Designing a minibinder against a Dyadobacter DUF3108 protein

The target is a DUF3108 domain-containing protein from Dyadobacter, and the sequence used here may be a single domain of it. Its binding site spans a set of strands and the loops beside them.

Target sequence: MKQTLYLLSFMLFAGFISAAQAPNSIPGEYHLQGVMETASALLLKPDSTFELYFSYGAMDRQGNGKWQFQDGKIILNSRPRPERDFALVTSKIASDDFTTIKIVDSNAQILPFFETLIKTSGGEKYGKMNQEGIFQIPKTKTTGIDLFFTLAPERYTSFPVESDDNYFEFRIEPWIIEIFVENIVLKPEKDGLVGEHPLLKGDAFSYEKMK

Starting binder, 74 residues: MTIREVLEERLGGKTSVSFEEVEEIAEELVGRFDDLDEIIRLFEEYLDEEGFEDPDQTLALFRRAAHRAADEKQ

Here is the predicted structure of the unmutated complex.
Amino acid sequence: MKQTLYLLSFMLFAGFISAAQAPNSIPGEYHLQGVMETASALLLKPDSTFELYFSYGAMDRQGNGKWQFQDGKIILNSRPRPERDFALVTSKIASDDFTTIKIVDSNAQILPFFETLIKTSGGEKYGKMNQEGIFQIPKTKTTGIDLFFTLAPERYTSFPVESDDNYFEFRIEPWIIEIFVENIVLKPEKDGLVGEHPLLKGDAFSYEKMK
Amino acid sequence: MTIREVLEERLGGKTSVSFEEVEEIAEELVGRFDDLDEIIRLFEEYLDEEGFEDPDQTLALFRRAAHRAADEKQ
């Protein structure tokens, strides 16, 4: 009861402060400049929503959310990222010789970006998924499986194993390549924006406004 | 320097650590020492003794980074 009341009070107070009128010049399409091998675009819409696009290597990623104008700065936020990025689809005894981790997705190009740490009674086994989404070791008693996505390396999903199963198939949750944004700050400039990018390190990236 | 001395130098006075710093620490320890199991065990002990926030997540990220670094060393 008291925690709920504090949260509601804070949100109402913050809402009044953040309601400042944005200049008419801010909505528009902005393109990231000067970052090697990277393309990114930010669309700031008049309804205070945004769309963010990012391309690097074999991956195109997208995100969306709301923008606010406060104290001369643009602040971007998306919905919170869900806590789990993988789900177990199949677990069984399938081989006399091997323990197998398989990740399934209709887009085969994403599969080599996944990694696993297999916890066994004899220690941990690290591996990278191949082009078919498979990592395989000699059969061993498995006590847990951690899964990682190299394009979001700060996150993992853990699965305890209490069976004698040696084949584990996982699906990827649909948000795994979505861009999540938490309090990203941009400052308007003459012909664009300067500030942060959710997928890059630094706070002074330049964005050029398109005509 | 010992494993614990590196940990104290990098993490002394902290109760949280970024992904990037976890990765750097893992690379430094694996580059200097050969016993991966001891590196991971001492890192886990350090997190517990110092009362780190999110110790399970921090340890999982460290284990992955340490194993990856050990693979690349060979």
């Amino acid at each position: 009861m008291k925690q709920t009341l504090y949260l509601l009070s804070f949100m109402l107070f913050a809402g009044f402060i953040s309601a400042a009128q944005a200049p008419n010049s801010i909505p528009g399409e902005y393109h990231l400049q000067g970052v090697m091998e990277t393309a990114s675009a930010l669309l700031l819409k008049p309804d205070s929503t945004f769309e963010l696009y990012f391309s690097y290597g074999a991956m195109d990623r997208q995100g969306n959310g709301k923008w606010q104008f406060q104290d001369g700065k643009i602040i971007l936020n998306s919905r919170p990222r869900p806590e789990r990025d993988f789900a177990l689809v199949t677990s069984k005894i399938a081989s006399d010789d091997f323990t197998t981790i398989k990740i399934v997705d209709s887009n085969a190009q994403i599969l080599p970006f996944f990694e696993t740490l297999i916890k066994t009674s004899g220690g941990e086994k690290y591996g990278k998924m191949n082009q078919e989404g498979i990592f395989q070791i000699p059969k061993t008693k498995t006590t847990g499986i951690d899964l990682f996505f190299t394009l979001a390396p700060e996150r993992y999903t853990s699965f305890p194993v209490e069976s004698d199963d040696n084949y584990f198939e996982f699906r990827i949750e649909p948000w795994i390549i979505e861009i999540f944004v938490e309090n990203i700050v941009l400052k308007p400039e003459k012909d664009g924006l300067v500030g942060e990018h959710p997928l890059l390190k630094g706070d002074a990236f330049s964005y050029e406004k398109m005509k | 320097m010992t494993i614990r001395e590196v940990l104290e130098e990098r993490l002394g006075g902290k109760t949280s650590v970024s992904f990037e710093e976890v990765e750097e620490i893992a690379e430094e320890l694996v580059g200097r020492f050969d016993d991966l199991d001891e590196i991971i065990r001492l890192f886990e002990e350090y997190l517990d003794e110092e009362g780190f926030e999110d110790p399970d997540q921090t340890l999982a990220l460290f284990r992955r980074a340490a194993h990856r670094a050990a693979d690349e060393k060979q």

The target's strands mix hydrophobic and aromatic side chains (L117, Y126, F148) with acidic ones (E115, E124, D146). Its loops contribute the stretches from P153 to Y156 and from L199 to K201. Helix 4 of the binder lies across the strands and the first stretch, while helix 2 approaches both stretches. Every residue numbered above 74 below is the target's, and the rest are the binder's.

Nothing here is measured: the structures and all effects on binding are computed predictions. Each variant is built from, and compared with, the best design so far, called the baseline.

1. H67→Y is predicted to be a large impairment to binding. The binder's H67, on helix 4, rests against target L117, E124 and Y126 and hydrogen-bonds to E124. The larger tyrosine keeps the same partners, hydrogen bond included, so the contacts do not explain the loss. The starting design remains the baseline.

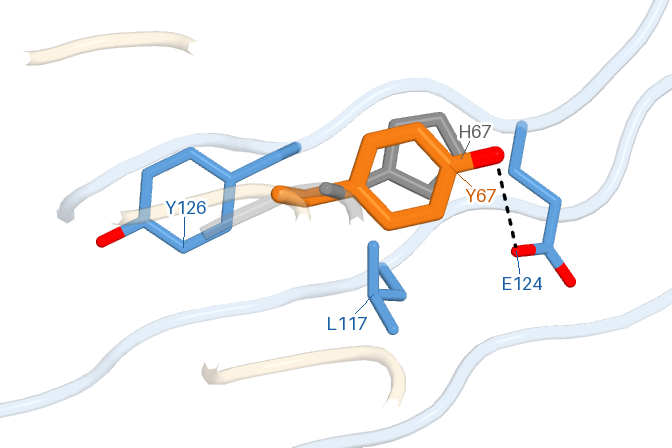
H67→Y, with the old side chain in gray, the new one in orange, and target L117, E124 and Y126 in blue. In every panel, a dashed line is a polar contact in that particular model; the text goes by what most predictions agree on, which may be fewer bonds.

2. R64→F is expected to make the binder more potent at binding than the baseline. On helix 4, arginine forms a salt bridge with target E115 and leans on F148. Phenylalanine gives up the salt bridge but settles against E115, T116, L117, D146, L147 and F148, and the binder's L61 now reaches F148 too. Covering these strands with a flat, nonpolar ring is probably worth more than the charge pair. This variant becomes the baseline.

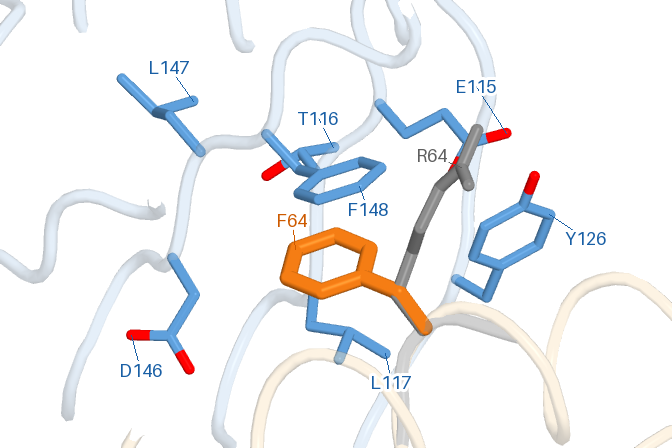
R64→F, with the old binder laid onto the new pose, among target E115, T116, L117, Y126, D146, L147 and F148.

3. With F64→M, modelled binding appears diminished. Methionine still meets target E115, T116, L117 and F148 and adds Y126, but lets go of D146 and L147. It is hydrophobic too, which suggests that shape matters: a thin, flexible chain may fill this spot less well than a rigid ring. F64 stays.

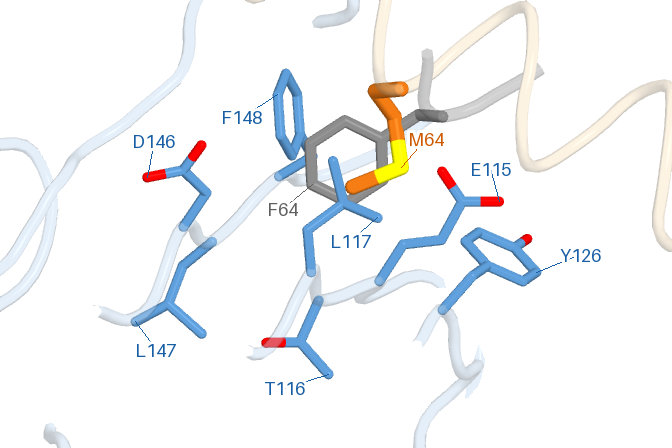
F64→M beside target E115, T116, L117, Y126, D146, L147 and F148.

4. Variant L61→I behaves, in the prediction, as a binder equivalent to the baseline. Leucine on helix 4 sits against target F148 and E154, whereas isoleucine, branched closer to the backbone, only grazes P153. The leucine's packing seems to be dispensable, but with nothing gained the change is dropped.

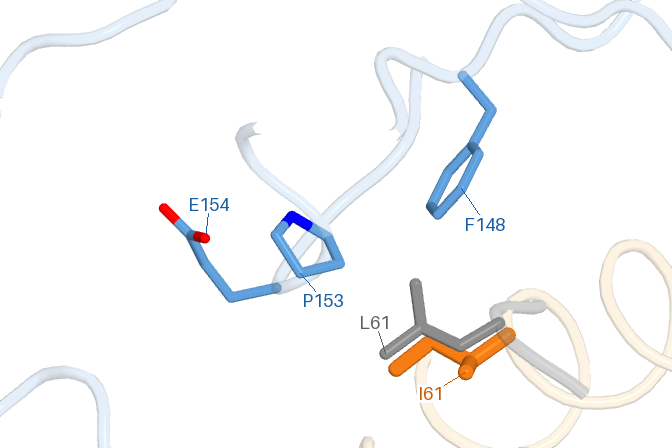
L61→I near target F148, P153 and E154.

5. F19→W with R63→K is computed to be a probable improvement. On helix 2, tryptophan keeps phenylalanine's contacts with target P153 and E154 and loses L199. On helix 4, R63 touches L117 and pairs with E124 and D146, but also lies near the positive K119. Lysine keeps L117 and the E124 salt bridge and lies against E124, without the D146 pairing or the close approach to K119. Less repulsion or a broader ring over P153 could each help, and this variant cannot separate them. Both changes enter the baseline.

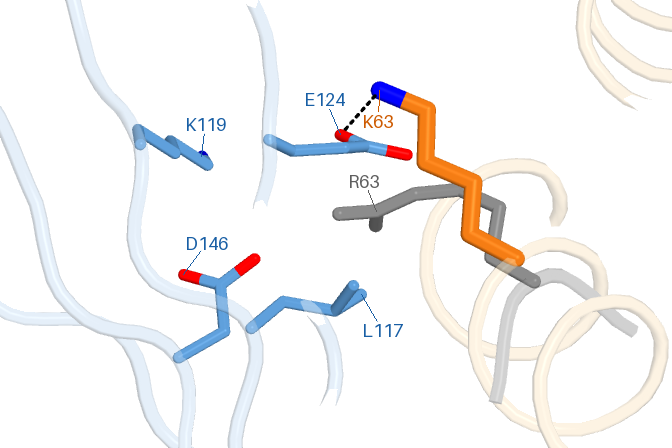
R63→K with target L117, K119, E124 and D146.

6. S18→H may make the binder more potent than the baseline, according to the model. Serine, in a binder loop, scarcely reaches target K201. Histidine extends to lie against both L200 and K201, so its ring plausibly adds useful packing at this edge of the site. H18 is carried forward.

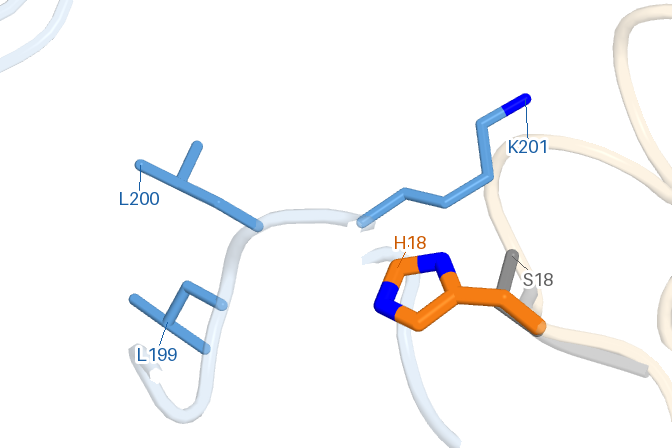
S18→H beside target L199, L200 and K201.

7. In the presence of E20→M, predicted binding appears unaffected. Glutamate on helix 2 only brushes target K201. Methionine rests on L200, and the binder's H18 gains a hydrogen bond to the L200 backbone. New contacts do not always bring a benefit, and E20 is retained.

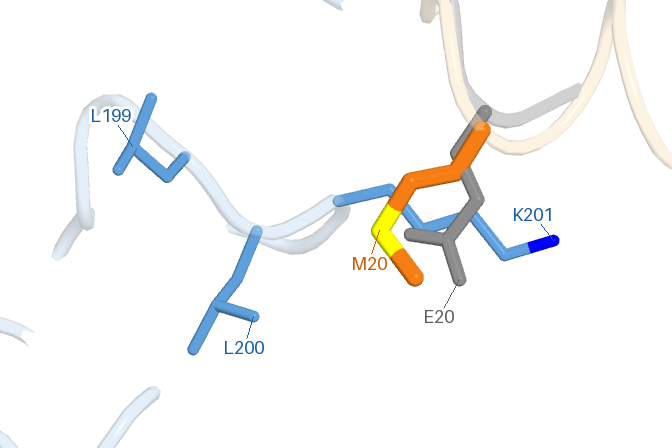
E20→M near target L199, L200 and K201.

8. Variant F64→W is modelled as a binder on a par with the baseline. The baseline phenylalanine covers target E115 to L117, Y126 and D146 to F148. Tryptophan keeps Y126 and F148, hydrogen-bonds to E115, and exchanges the rest for T150 and P153. The larger ring seems to find a different but comparable fit. The baseline keeps F64.

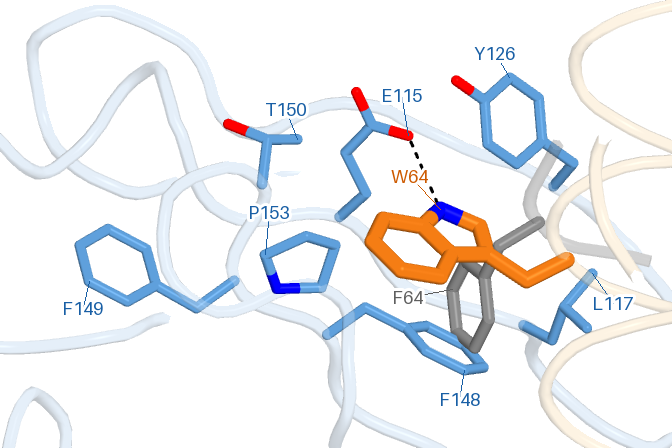
F64→W among target E115, L117, Y126, F148, F149, T150 and P153.

9. I40→Y with D56→W is predicted to impair binding severely. Position 40, on helix 3, has no lasting contact with the target as either residue, and position 56, on helix 4, only skims target Y156 before and after. The interface contacts offer no explanation. Either bulky ring might disturb the binder's own fold, but that is conjecture. Neither change is kept.

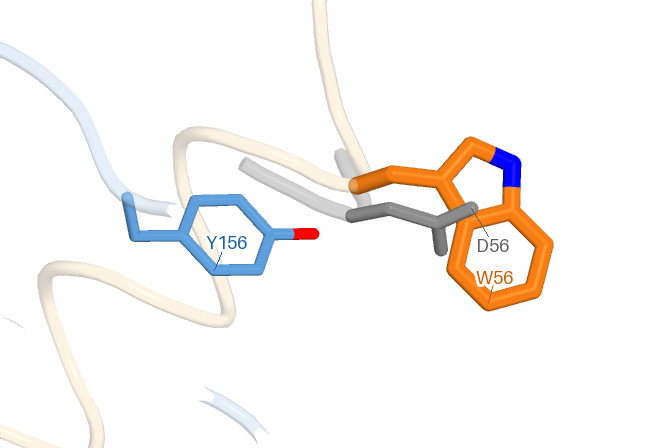
D56→W near target Y156.

10. D56→E is expected to leave the binder about as potent as the baseline. Glutamate carries the same charge on a longer chain and, like aspartate, hardly meets target Y156. The hydrogen bond from binder H18 to the target's L200 backbone appears again, with no evident benefit. D56 stays.

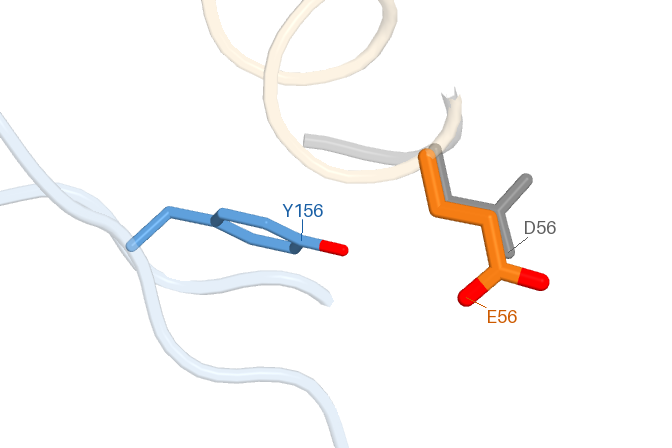
D56→E beside target Y156.

11. With E24→N, computed binding appears unchanged. Glutamate on helix 2 forms a salt bridge with target K201, while the shorter, neutral asparagine holds no stable contact. The bridge may be worth little, as is common for charge pairs open to water, or the hydrogen bond that H18 gains to the L200 backbone may offset its loss. E24 is retained.

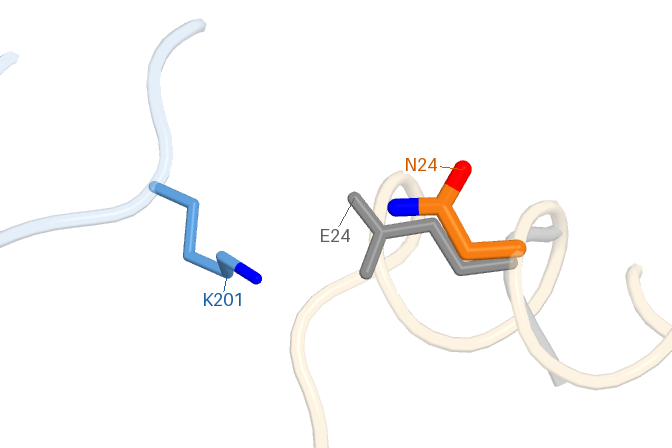
E24→N with target K201.

12. Variant Q57→H behaves in the model as the baseline's equal. Both side chains lie against target Y156 from helix 4, and histidine adds a hydrogen bond to the backbone of E154. Such a bond replaces bonds to water, which may be why it yields no net gain. The change is not adopted.

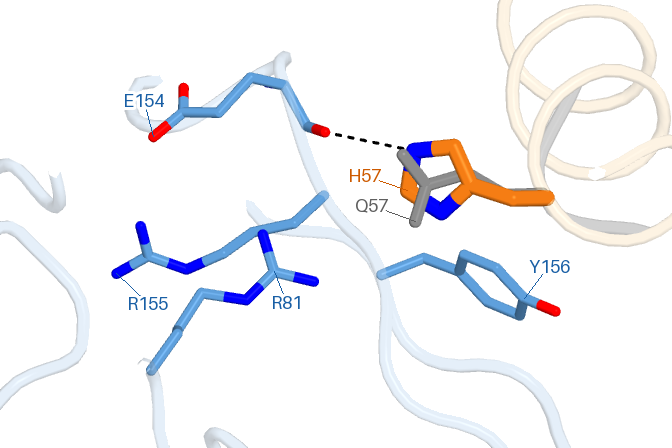
Q57→H among target R81, E154, R155 and Y156.

13. A60→G is a probable wash for predicted binding. Alanine's methyl group on helix 4 sits against target Y156, and glycine loses most of that contact, while K63 comes away from target L117. The binder's D56 and Q57 gain backbone-mediated hydrogen bonds with Y156, which may compensate. A60 stays.

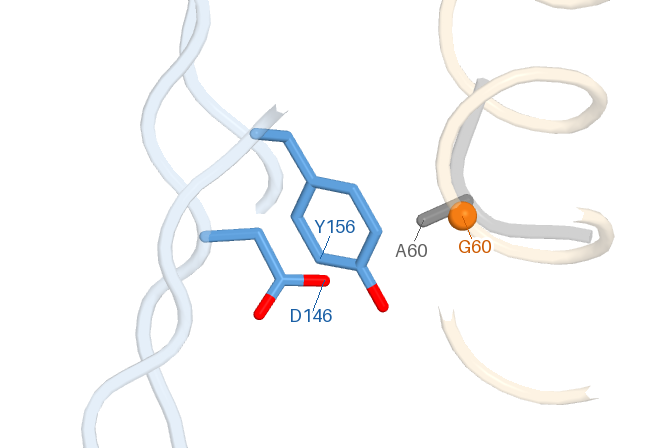
A60→G near target D146 and Y156.

14. D56→G with H67→Y is expected to leave binding potency level with the baseline. Position 56 remains at the fringe of target Y156. In this baseline H67 rests only on Y126, and tyrosine adds L117 and a hydrogen bond to E124. The same tyrosine fares very badly in variant 1, so its effect seems to depend on context, whether that is G56 or the changes adopted since. Neither change is carried forward.

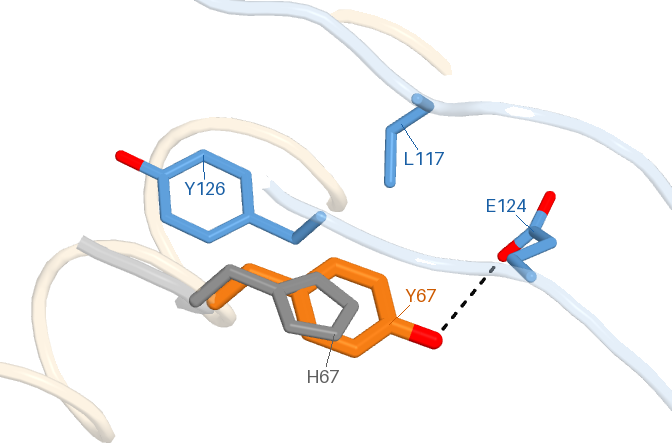
H67→Y with target L117, E124 and Y126.

15. In the presence of E20→S, modelled binding appears unaffected. Glutamate and serine alike make only glancing contact with target K201. Taken with the methionine of variant 7, this suggests that position 20 needs neither its charge nor its length. The baseline is unchanged.

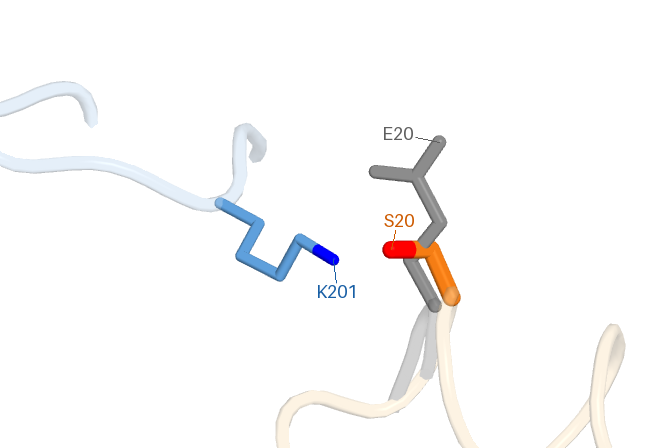
E20→S near target K201.

16. The variant with F64→M and D71→S behaves as a compromised binder in the prediction. Methionine again loses the ring's contacts with target D146 and L147. Further along helix 4, serine touches Y126 as aspartate does. Variant 3 makes methionine the likelier cause, although a share for serine cannot be excluded. Both changes are discarded.

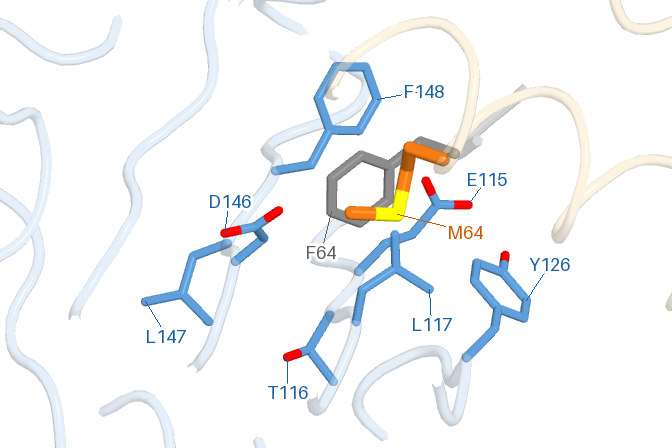
F64→M among target E115, T116, L117, Y126, D146, L147 and F148.

17. E24→K with F64→Y is computed to be a large impairment. Lysine loses the salt bridge to target K201 and matches that residue's charge. Tyrosine keeps E115, L117, Y126 and F148 but loses T116, D146 and L147, perhaps because its hydroxyl is hard to accommodate. Variant 11 shows that the bridge can be spared, which casts suspicion on tyrosine, but reversing a charge is harsher than removing it and neither change is tested alone. The baseline stands.

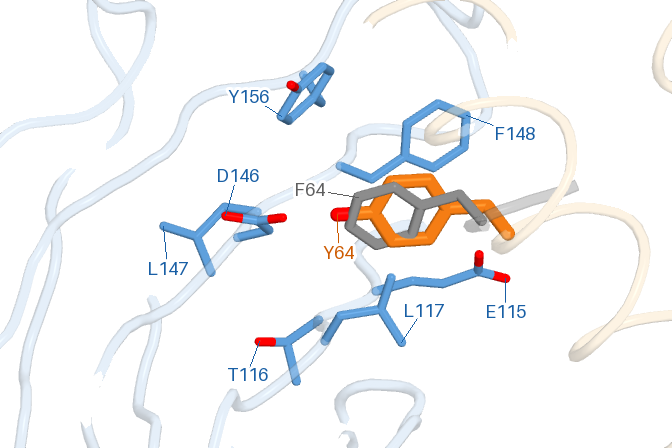
F64→Y beside target E115, T116, L117, D146, L147, F148 and Y156.

18. E23→K is predicted to leave the binder as potent as the baseline. Glutamate on helix 2 only just reaches target P153, and lysine makes no persistent contact. Charge seems to matter little at this peripheral position, and the change is not kept.

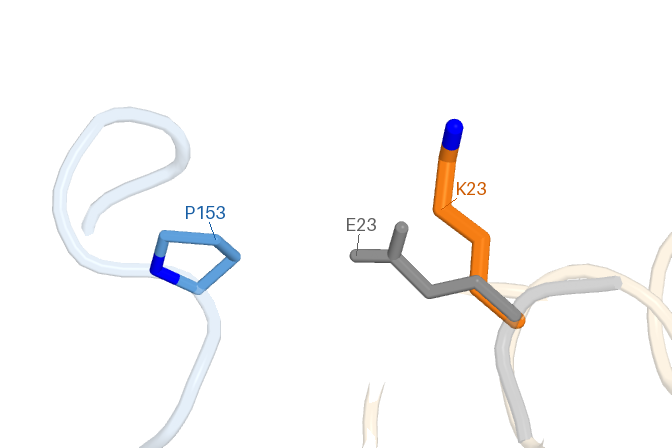
E23→K near target P153.

The best design overall is variant 6, which carries S18→H, F19→W, R63→K and R64→F. It is predicted to bind far better than the starting design, and its interface is modelled with confidence.

Final sequence: MTIREVLEERLGGKTSVHWEEVEEIAEELVGRFDDLDEIIRLFEEYLDEEGFEDPDQTLALFKFAAHRAADEKQ

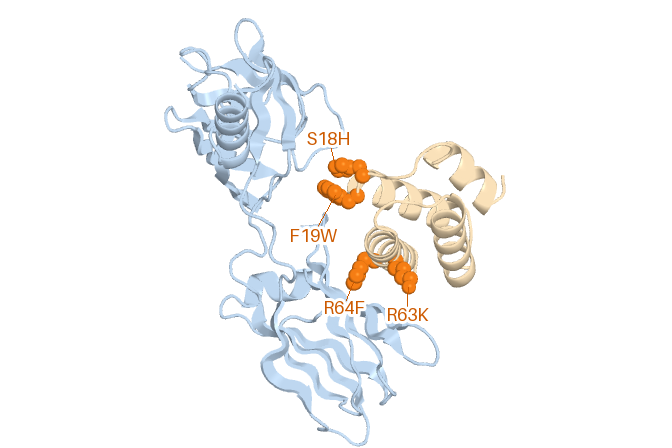
The whole final complex, with the target in pale blue, the binder in pale orange, and the side chains that differ from the start as orange spheres.

The predictions favor an interface built around binder position 64, where phenylalanine covers the target's strands from E115 to L117 and D146 to F148, along with Y126. Tryptophan does about as well. Around it on helix 4, L61 meets F148 and R155, Q57 and A60 rest on Y156, and H67 and D71 rest on Y126. K63 and R68 supply positive partners for the target's E124 and E115.

At the target's loops, the predictions favor histidine over serine at binder position 18, where it reaches L200 and K201. Tryptophan at 19, against P153 and E154, is favored as a pair with lysine at 63. Positions 20, 23, 24, 56, 57, 60 and 61 tolerate the single changes tried without gaining from them.

The predictions argue against arginine or methionine at 64, against Y64 combined with K24, and against Y40 combined with W56. At 67, histidine is the safer choice, since tyrosine is very costly in one setting and brings no gain in the other.